# Designing a minibinder against a DUF3168 domain-containing protein from Phyllobacteriaceae

Target sequence: MSAALELQAAIVSALRQAPGLLTALGGPHIYDDVPDTRRPPYVQIGSVETLDWSTGTEEGEEHFVEIAAWSETNGRQAVALLAEAIRLALAALAGPLPGHALVNLSHEATRTEPVSGDRHFRAILSFRAVTEPLAP

Starting binder: SLEEVKRKYRRYKKHLEDIIRRSKRKSKETRLENLQSFINFRKYQIELLEANPGVPENEELIEMYEELIRLAREEMERIRRE

Co-folded model of the target and the binder:
């Protein structure tokens, strides 16, 4: 599988194993495709943008991953707590990817915003990762 | 080969420099967390080498990862004193 797909799987796994996040969500409500009936709180794995990070002698990829957290009640404060839990869960991630070395995963940004037309809030977290193929 | 280890060191040192540069306008807490994450990845790589002693240049690779950890820790100490 591609490094991007393996990275996404590792992120989902780390989030689903994070006790603080699971407590704040009331269960493993982490999705890449959110069910139509799912109401907040939940976490959605958003876009993954993959760019070349190779040199003349070494191959690699750079990945930008967005993760959204949604909260219905207690507004901005509730979604900020979800964002903190996500950030901490991924700061602890240092595992392998099948077929790829995960060289780094770092937090880039968090923004919190109200959702237009709803009483919901969301936090958008951006992460940067670098991967390399395993050596031949 | 020792040349491959040297290239990996330069590449990973550049990684560390990128993390520092990209984080410098962020909170002290975020900057420390990103550096700790960098350290955790290097520790994981050391653990893999220690668990698989048949890998060529193991000792040089471990020393390389330990040096990268040292550099990251130096930056963390500098941040703490800000």
């Amino acid at each position: 599988m591609s490094a991007a797909l393996e990275l996404q799987a590792a992120i989902v796994s780390a989030l689903r194993q994070a006790p603080g996040l699971l407590t704040a969500l009331g269960g493993p409500h982490i999705y890449d495709d959110v069910p139509d009936t799912r109401r907040p709180p939940y976490v959605q794995i958003g876009s993954v943008e993959t760019l070349d990070w190779s040199t003349g002698t070494e191959e690699g990829e750079e990945h930008f991953v967005e993760i959204a957290a949604w909260s219905e009640t207690n507004g901005r404060q509730a979604v900020a707590l979800l964002a903190e839990a996500i950030r901490l869960a991924l700061a602890a991630l240092a595992g392998p990817l099948p077929g790829h070395a995960l060289v780094n995963l770092s937090h880039e940004a968090t923004r919190t915003e109200p959702v237009s037309g709803d009483r919901h809030f969301r936090a958008i977290l951006s992460f940067r990762a670098v991967t390399e193929p395993l050596a031949p | 080969s020792l040349e491959e280890v040297k290239r990996k060191y330069r590449r990973y040192k550049k990684h560390l420099e990128d993390i520092i540069r990209r984080s410098k306008r962020k909170s002290k807490e975020t900057r420390l967390e990103n550096l700790q994450s960098f350290i955790n990845f290097r520790k994981y790589q050391i653990e893999l080498l220690e668990a698989n002693p048949g890998v060529p240049e193991n000792e040089e690779l471990i020393e390389m990862y330990e040096e990268l950890i040292r550099l990251a820790r130096e930056e963390m100490e500098r941040i703490r004193r800000e």

All structures and binding effects described here are computed predictions, not measurements.

## Design 1: R to M at position 7, R to Y at 11, I to Q at 19, E to D at 33

On the binder's first helix, R7 pairs with target E58 and I19 rests against N104, while R11 forms a salt bridge with E132 and hydrogen-bonds to the W53 and E59 backbone. On the second helix, E33 pairs with target R87.

Should these mutations be made, predicted recognition deteriorates sharply. No reliable pose emerges. Losing two arginines opposite acidic residues is a plausible cause, though no mutation is isolated. The starting binder remains the working design.

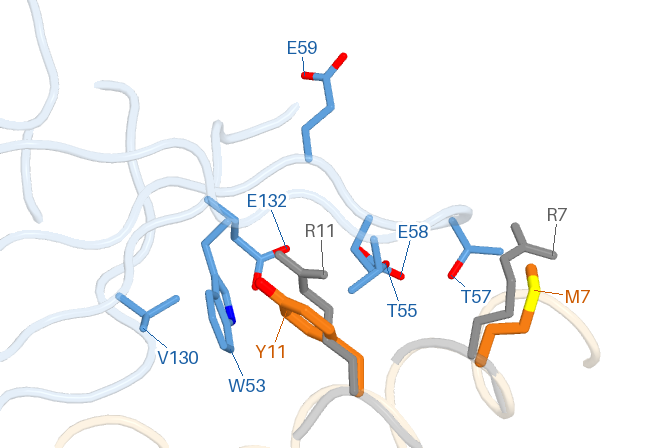
R to Y at position 11 and R to M at 7 near target W53, E58 and E132, with old side chains gray, new ones orange and target residues blue. Throughout, dashed lines are the polar contacts of just the one model drawn; the text counts only contacts that most of the models share.

## Design 2: K to Q at position 26

Binder K26, in the loop between the first two helices, lies against target E108 and hydrogen-bonds to its backbone. With this mutation, predicted affinity rises, and Q26 joins the working design. Glutamine makes the same contacts, so they do not explain the gain, but a positive charge appears unnecessary here.

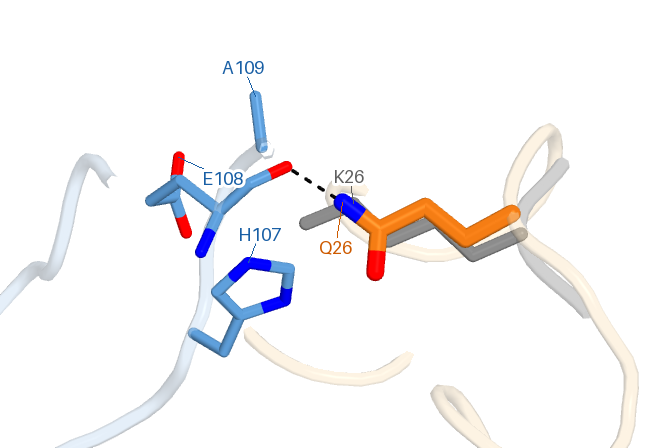
K to Q at position 26, beside target H107, E108 and A109.

## Design 3: F to E at position 41

F41, on the binder's second helix, covers target L93, A94 and the strand from L102 to L105. The prediction for glutamate is weaker binding, and F41 stays. E41 hydrogen-bonds to the G95 backbone but retains only A94 and L102 of the old contacts. A carboxylate is probably a poor cover for this largely nonpolar patch.

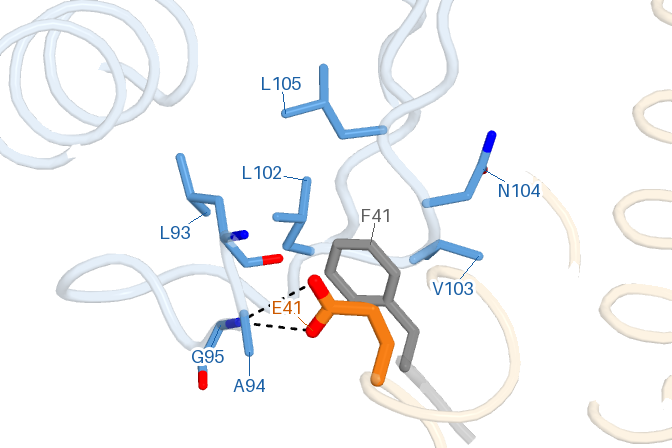
F to E at position 41, among target A94, G95 and L102 to L105.

## Design 4: R to W at position 7, E to I at 29, F to Y at 38, F to W at 41

Binder R7 pairs with target E58, E29 sits near the like-charged E84, F38 touches N104, and F41 fills its nonpolar patch. Together the mutations are likely a major setback, and they are dropped.

W7 trades the salt bridge for contact with T57, I29 grazes R87, and Y38 finds no steady partner. W41 reaches G95 but leaves V103 to L105, suggesting that a larger ring fits differently, although the blame cannot be apportioned.

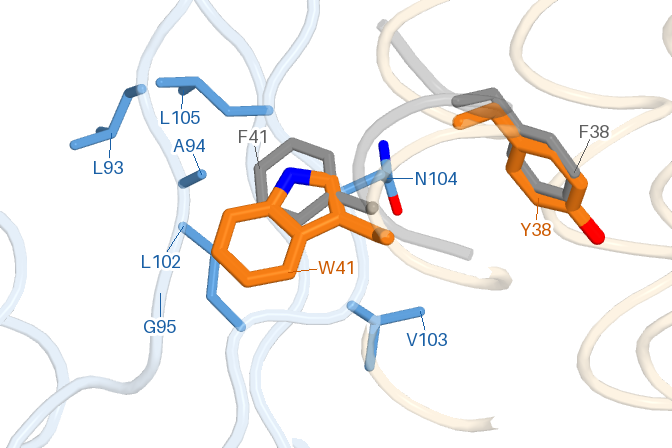
F to W at position 41 and F to Y at 38, near target L93 to G95 and L102 to L105.

## Design 5: Y to L at position 12

Y12, on the binder's first helix, leans on target V103 and E132 and hydrogen-bonds to the latter. When leucine is introduced, the modelled complex is much weaker, so Y12 stays. L12 only brushes V103, and binder H15 and F41 lose target W53 and L93, respectively. Tyrosine's reach and hydroxyl probably help seat the whole helix.

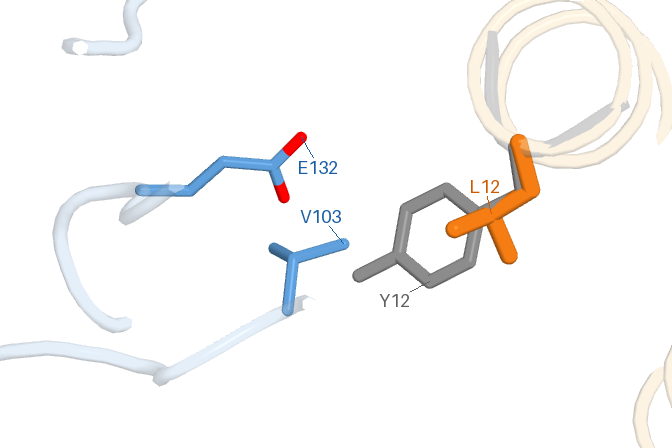
Y to L at position 12, facing target V103 and E132.

## Design 6: E to T at position 29, F to A at 41, R to Y at 42, Y to F at 44

Along the binder's second helix, E29 neighbours target E84, F41 covers the patch around L102, R42 hydrogen-bonds to the V103 backbone, and Y44 rests on G95 and P96. What this set produces is far weaker predicted binding, and it is discarded.

T29 scarcely meets R87, Y42 touches V103 without the hydrogen bond, and F44 keeps the tyrosine's contacts. A41 hardly reaches L102 and V103, making the emptied patch the likeliest culprit.

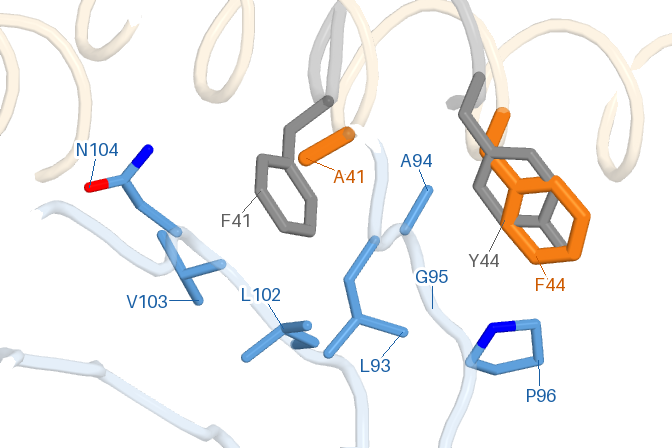
F to A at position 41 and Y to F at 44, near target G95, P96, L102 and V103.

## Design 7: R to H at position 11, Y to F at 44

Binder R11 ties together target W53, E58, E59 and E132, while Y44 lies on G95 and P96. Should both be replaced, predicted recognition falls steeply, so neither mutation is kept. The binder has no dependable placement. F44 preserved its contacts in design 6, which casts suspicion on histidine, too short and too weakly charged to mimic arginine.

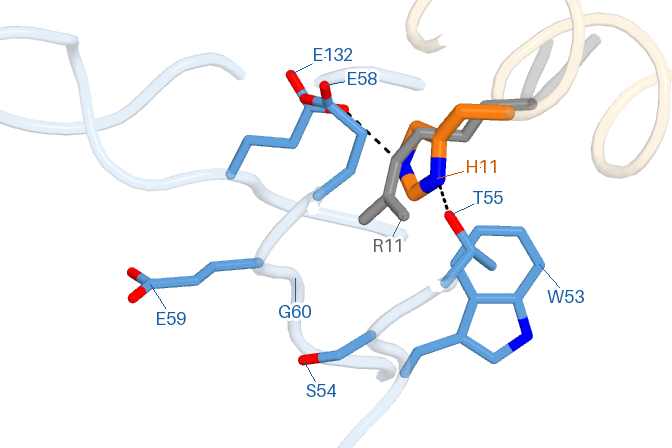
R to H at position 11, near target W53, E58, E59 and E132.

## Design 8: R to E at position 7, H to Q at 15, I to L at 19, E to R at 29

Binder R7 pairs with target E58, H15 contacts W53, N104 and V130, I19 skims N104 and S106, and E29 lies near E84. Through these mutations, computed affinity falls, and the working design stands.

Q15 adds a hydrogen bond to R128, and L19 changes little. E7 hydrogen-bonds to T57 but gives up E58, while R29 pairs with E84 at the price of approaching R87. The charge reversals may cost more than they gain.

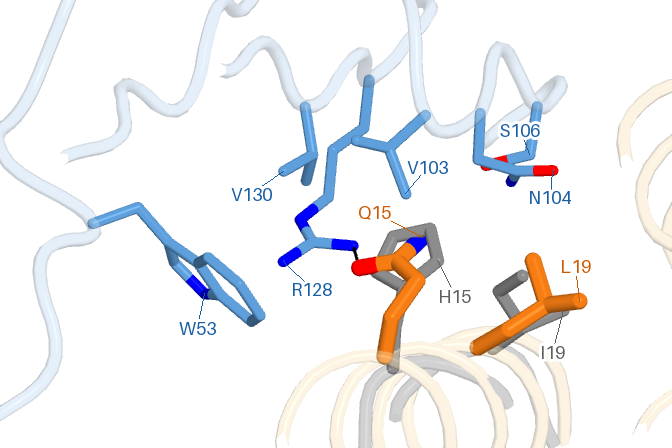
H to Q at position 15 and I to L at 19, near target W53, N104, R128 and V130.

## Design 9: R to I at position 22

R22, late in the binder's first helix, forms a salt bridge with target E108 and lies against F64 and the like-charged R128. Isoleucine is predicted to bind far more weakly, and R22 stays. No convincing pose is found, presumably because a short, branched hydrocarbon supplies neither the reach nor the charge for E108.

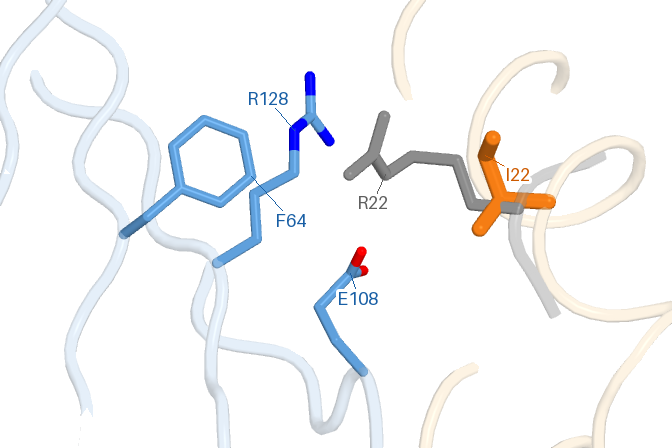
R to I at position 22, laid onto the earlier design's pose beside target F64, E108 and R128.

## Design 10: H to E at position 15

Binder H15 sits mid-helix against target W53, N104 and V130. Glutamate here is likely an improvement in binding, and it enters the working design. E15 keeps W53 and forms a salt bridge with R128. Pairing that arginine, which lies close to the binder's own R22, probably outweighs the lost ring contacts.

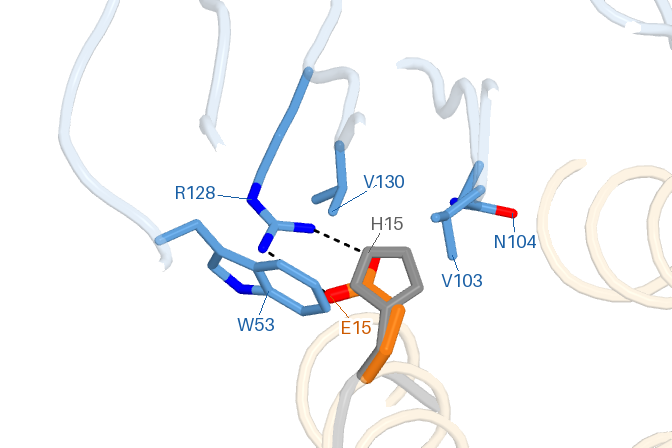
H to E at position 15, near target W53, N104 and R128.

## Design 11: N to P at position 40

N40, within the binder's second helix, only grazes target A91 and A94. When proline is introduced, the predicted complex is weaker, and N40 stays. P40 still skims A94, but binder F41 loses L105 and Q26 no longer lies against E108. Proline lacks the amide hydrogen a helix needs, so it may distort this one.

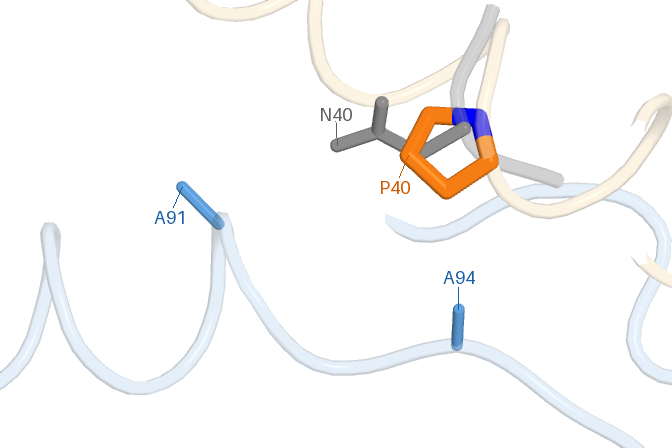
N to P at position 40, opposite target A91 and A94.

## Design 12: S to D at position 1, L to R at 2, S to P at 27, L to E at 48

None of these binder residues steadily touches the target: S1 and L2 are at the N-terminus, S27 is in the loop, and L48 is on the second helix. What the mutations produce is tighter predicted binding, and all four are carried forward.

The new residues make no steady contact either. Elsewhere, binder R11 settles against target E132 and F41 loses V103. A stiffer loop or more polar surface might help, but the contacts offer no clear explanation.

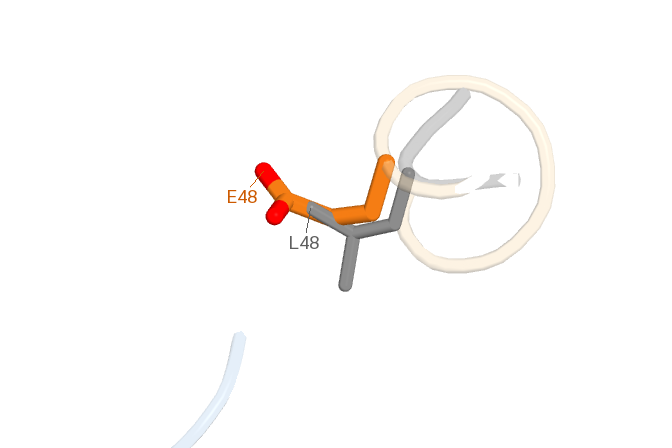
L to E at position 48, with no target residue close enough to draw.

## Design 13: E to S at position 33, S to R at 37

On the binder's second helix, E33 pairs with target R87, while S37 touches A91 and hydrogen-bonds to the L105 backbone. Should both change, modelled recognition deteriorates, so the pair is dropped. R37 retains the serine's interactions and adds contact with L105, whereas S33 hardly reaches R87 or A91. The missing salt bridge is the more obvious suspect.

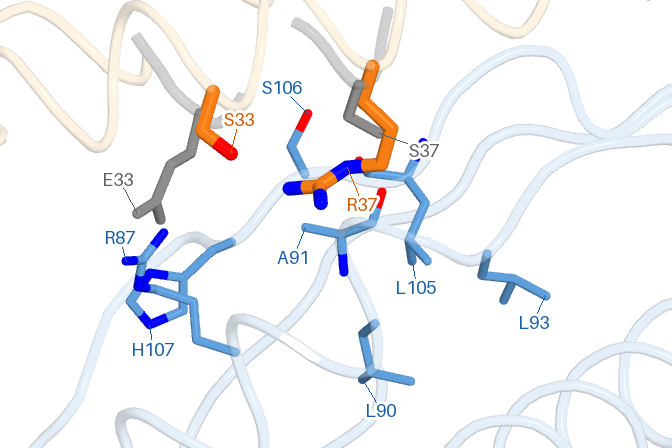
S to R at position 37 and E to S at 33, near target R87, A91 and L105.

## Design 14: P to E at position 56

P56, in the binder's third helix, has no steady target contact. Through this mutation, predicted affinity holds about steady, and the working design keeps proline. E56 also finds no partner, consistent with a position outside the interface.

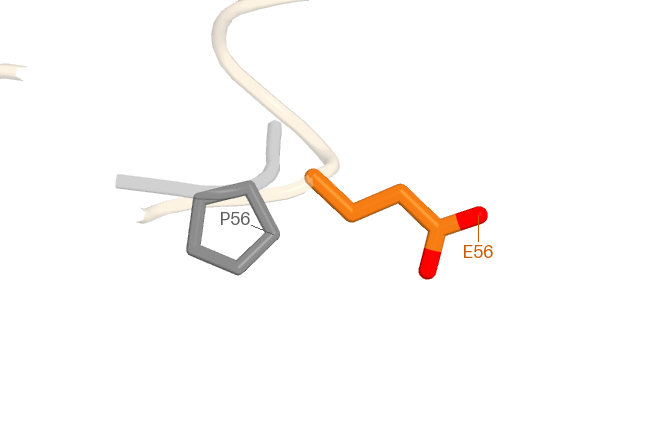
P to E at position 56, with no target residue near enough to show.

## Design 15: R to K at position 22, F to L at 38

Binder R22 pairs with target E108 and lies against R128, while F38 brushes N104. The prediction for this pair is greatly weakened binding, and it is set aside.

L38 makes firmer contact with N104, but K22 loses E108 while staying near the positive R128, and binder E15 loses a contact with V130. Taken with design 9, this suggests that position 22 needs arginine's reach and guanidinium group as well as its charge.

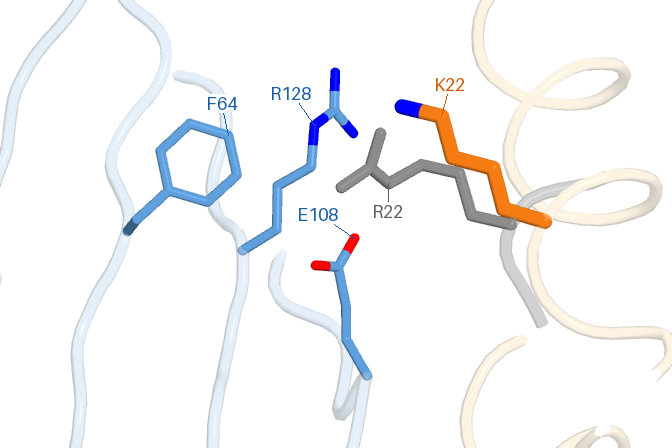
R to K at position 22, beside target F64, E108 and R128.

## Design 16: D to S at position 18, R to L at 42

Binder D18, on the first helix, has no steady partner at this stage, and R42 hydrogen-bonds to the target's V103 backbone. The pair is likely an improvement in binding, and both mutations join the working design.

S18 just reaches R128, and L42 makes no lasting contact. Binder R7 gains a hydrogen bond to T57, E33 meets A91 and F38 meets V103, while K8 and R11 give up contacts with E132, and E15 with V130. The interface may be settling differently, but neither mutation can be credited alone.

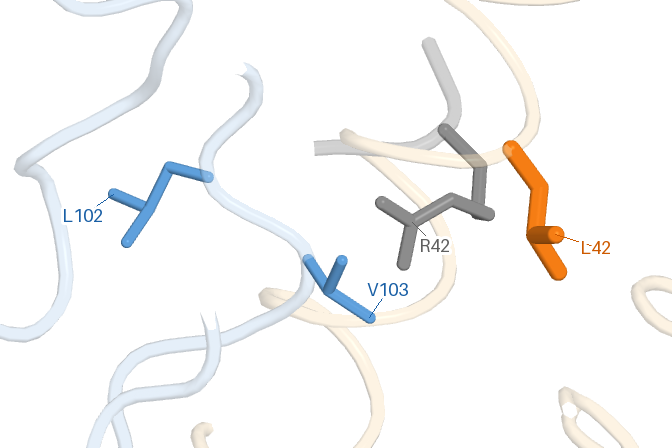
R to L at position 42, near target L102 and V103.

## Design 17: R to M at position 11, R to M at 22, T to Y at 30, E to Y at 33

Binder R11, R22 and E33 form salt bridges with target E132, E108 and R87, respectively, and T30 rests on H107. When these mutations are introduced, the predicted complex is far weaker, and none is kept. No credible pose remains, plausibly because three charge pairs disappear at once.

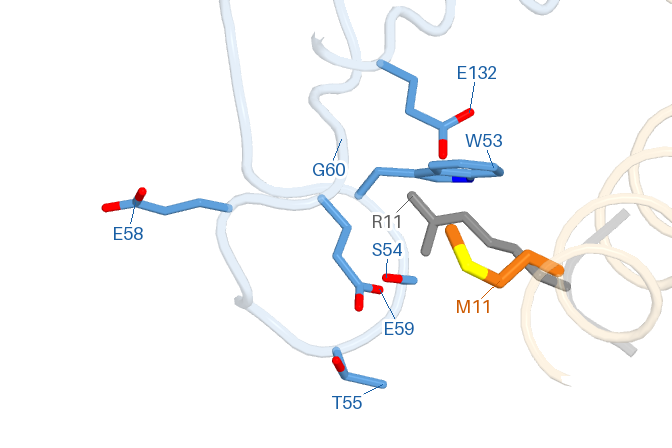
R to M at position 11, near target W53, E58, E59 and E132.

## What this target wants from a binder

The best binder is design 16, predicted to bind far better than the start: DREEVKRKYRRYKKELESIIRRSKRQPKETRLENLQSFINFLKYQIEELEANPGVPENEELIEMYEELIRLAREEMERIRRE

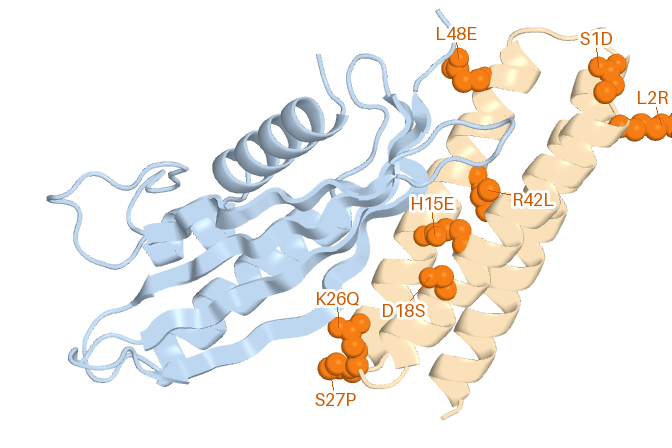
The final complex, with the target pale blue, the binder pale orange and side chains that differ from the start as orange spheres.

On the binder's first helix, the predictions favor arginines facing the target's acidic residues: R7 at E58, R11 at E132 and the W53 and E59 backbone, and R22 at E108. They also favor tyrosine at 12 for E132 and glutamate at 15 for R128. In the loop, glutamine at 26 hydrogen-bonds to H107 and the E108 backbone.

On the second helix, the favored arrangement has phenylalanine at 41 against target A101 to V103, glutamate at 33 pairing with R87, and the small polar N34 and S37 bonding to the strand backbone at H107 and L105. Single mutations support the choices at 12, 15, 22, 26 and 41, while the rest depend on combined mutations or modelled contacts.

The predictions argue against removing those arginines, trading Y12 for a shorter aliphatic residue, putting charge at 41, or placing proline mid-helix at 40. Positions off the interface leave more freedom, and changing several together can improve predicted binding.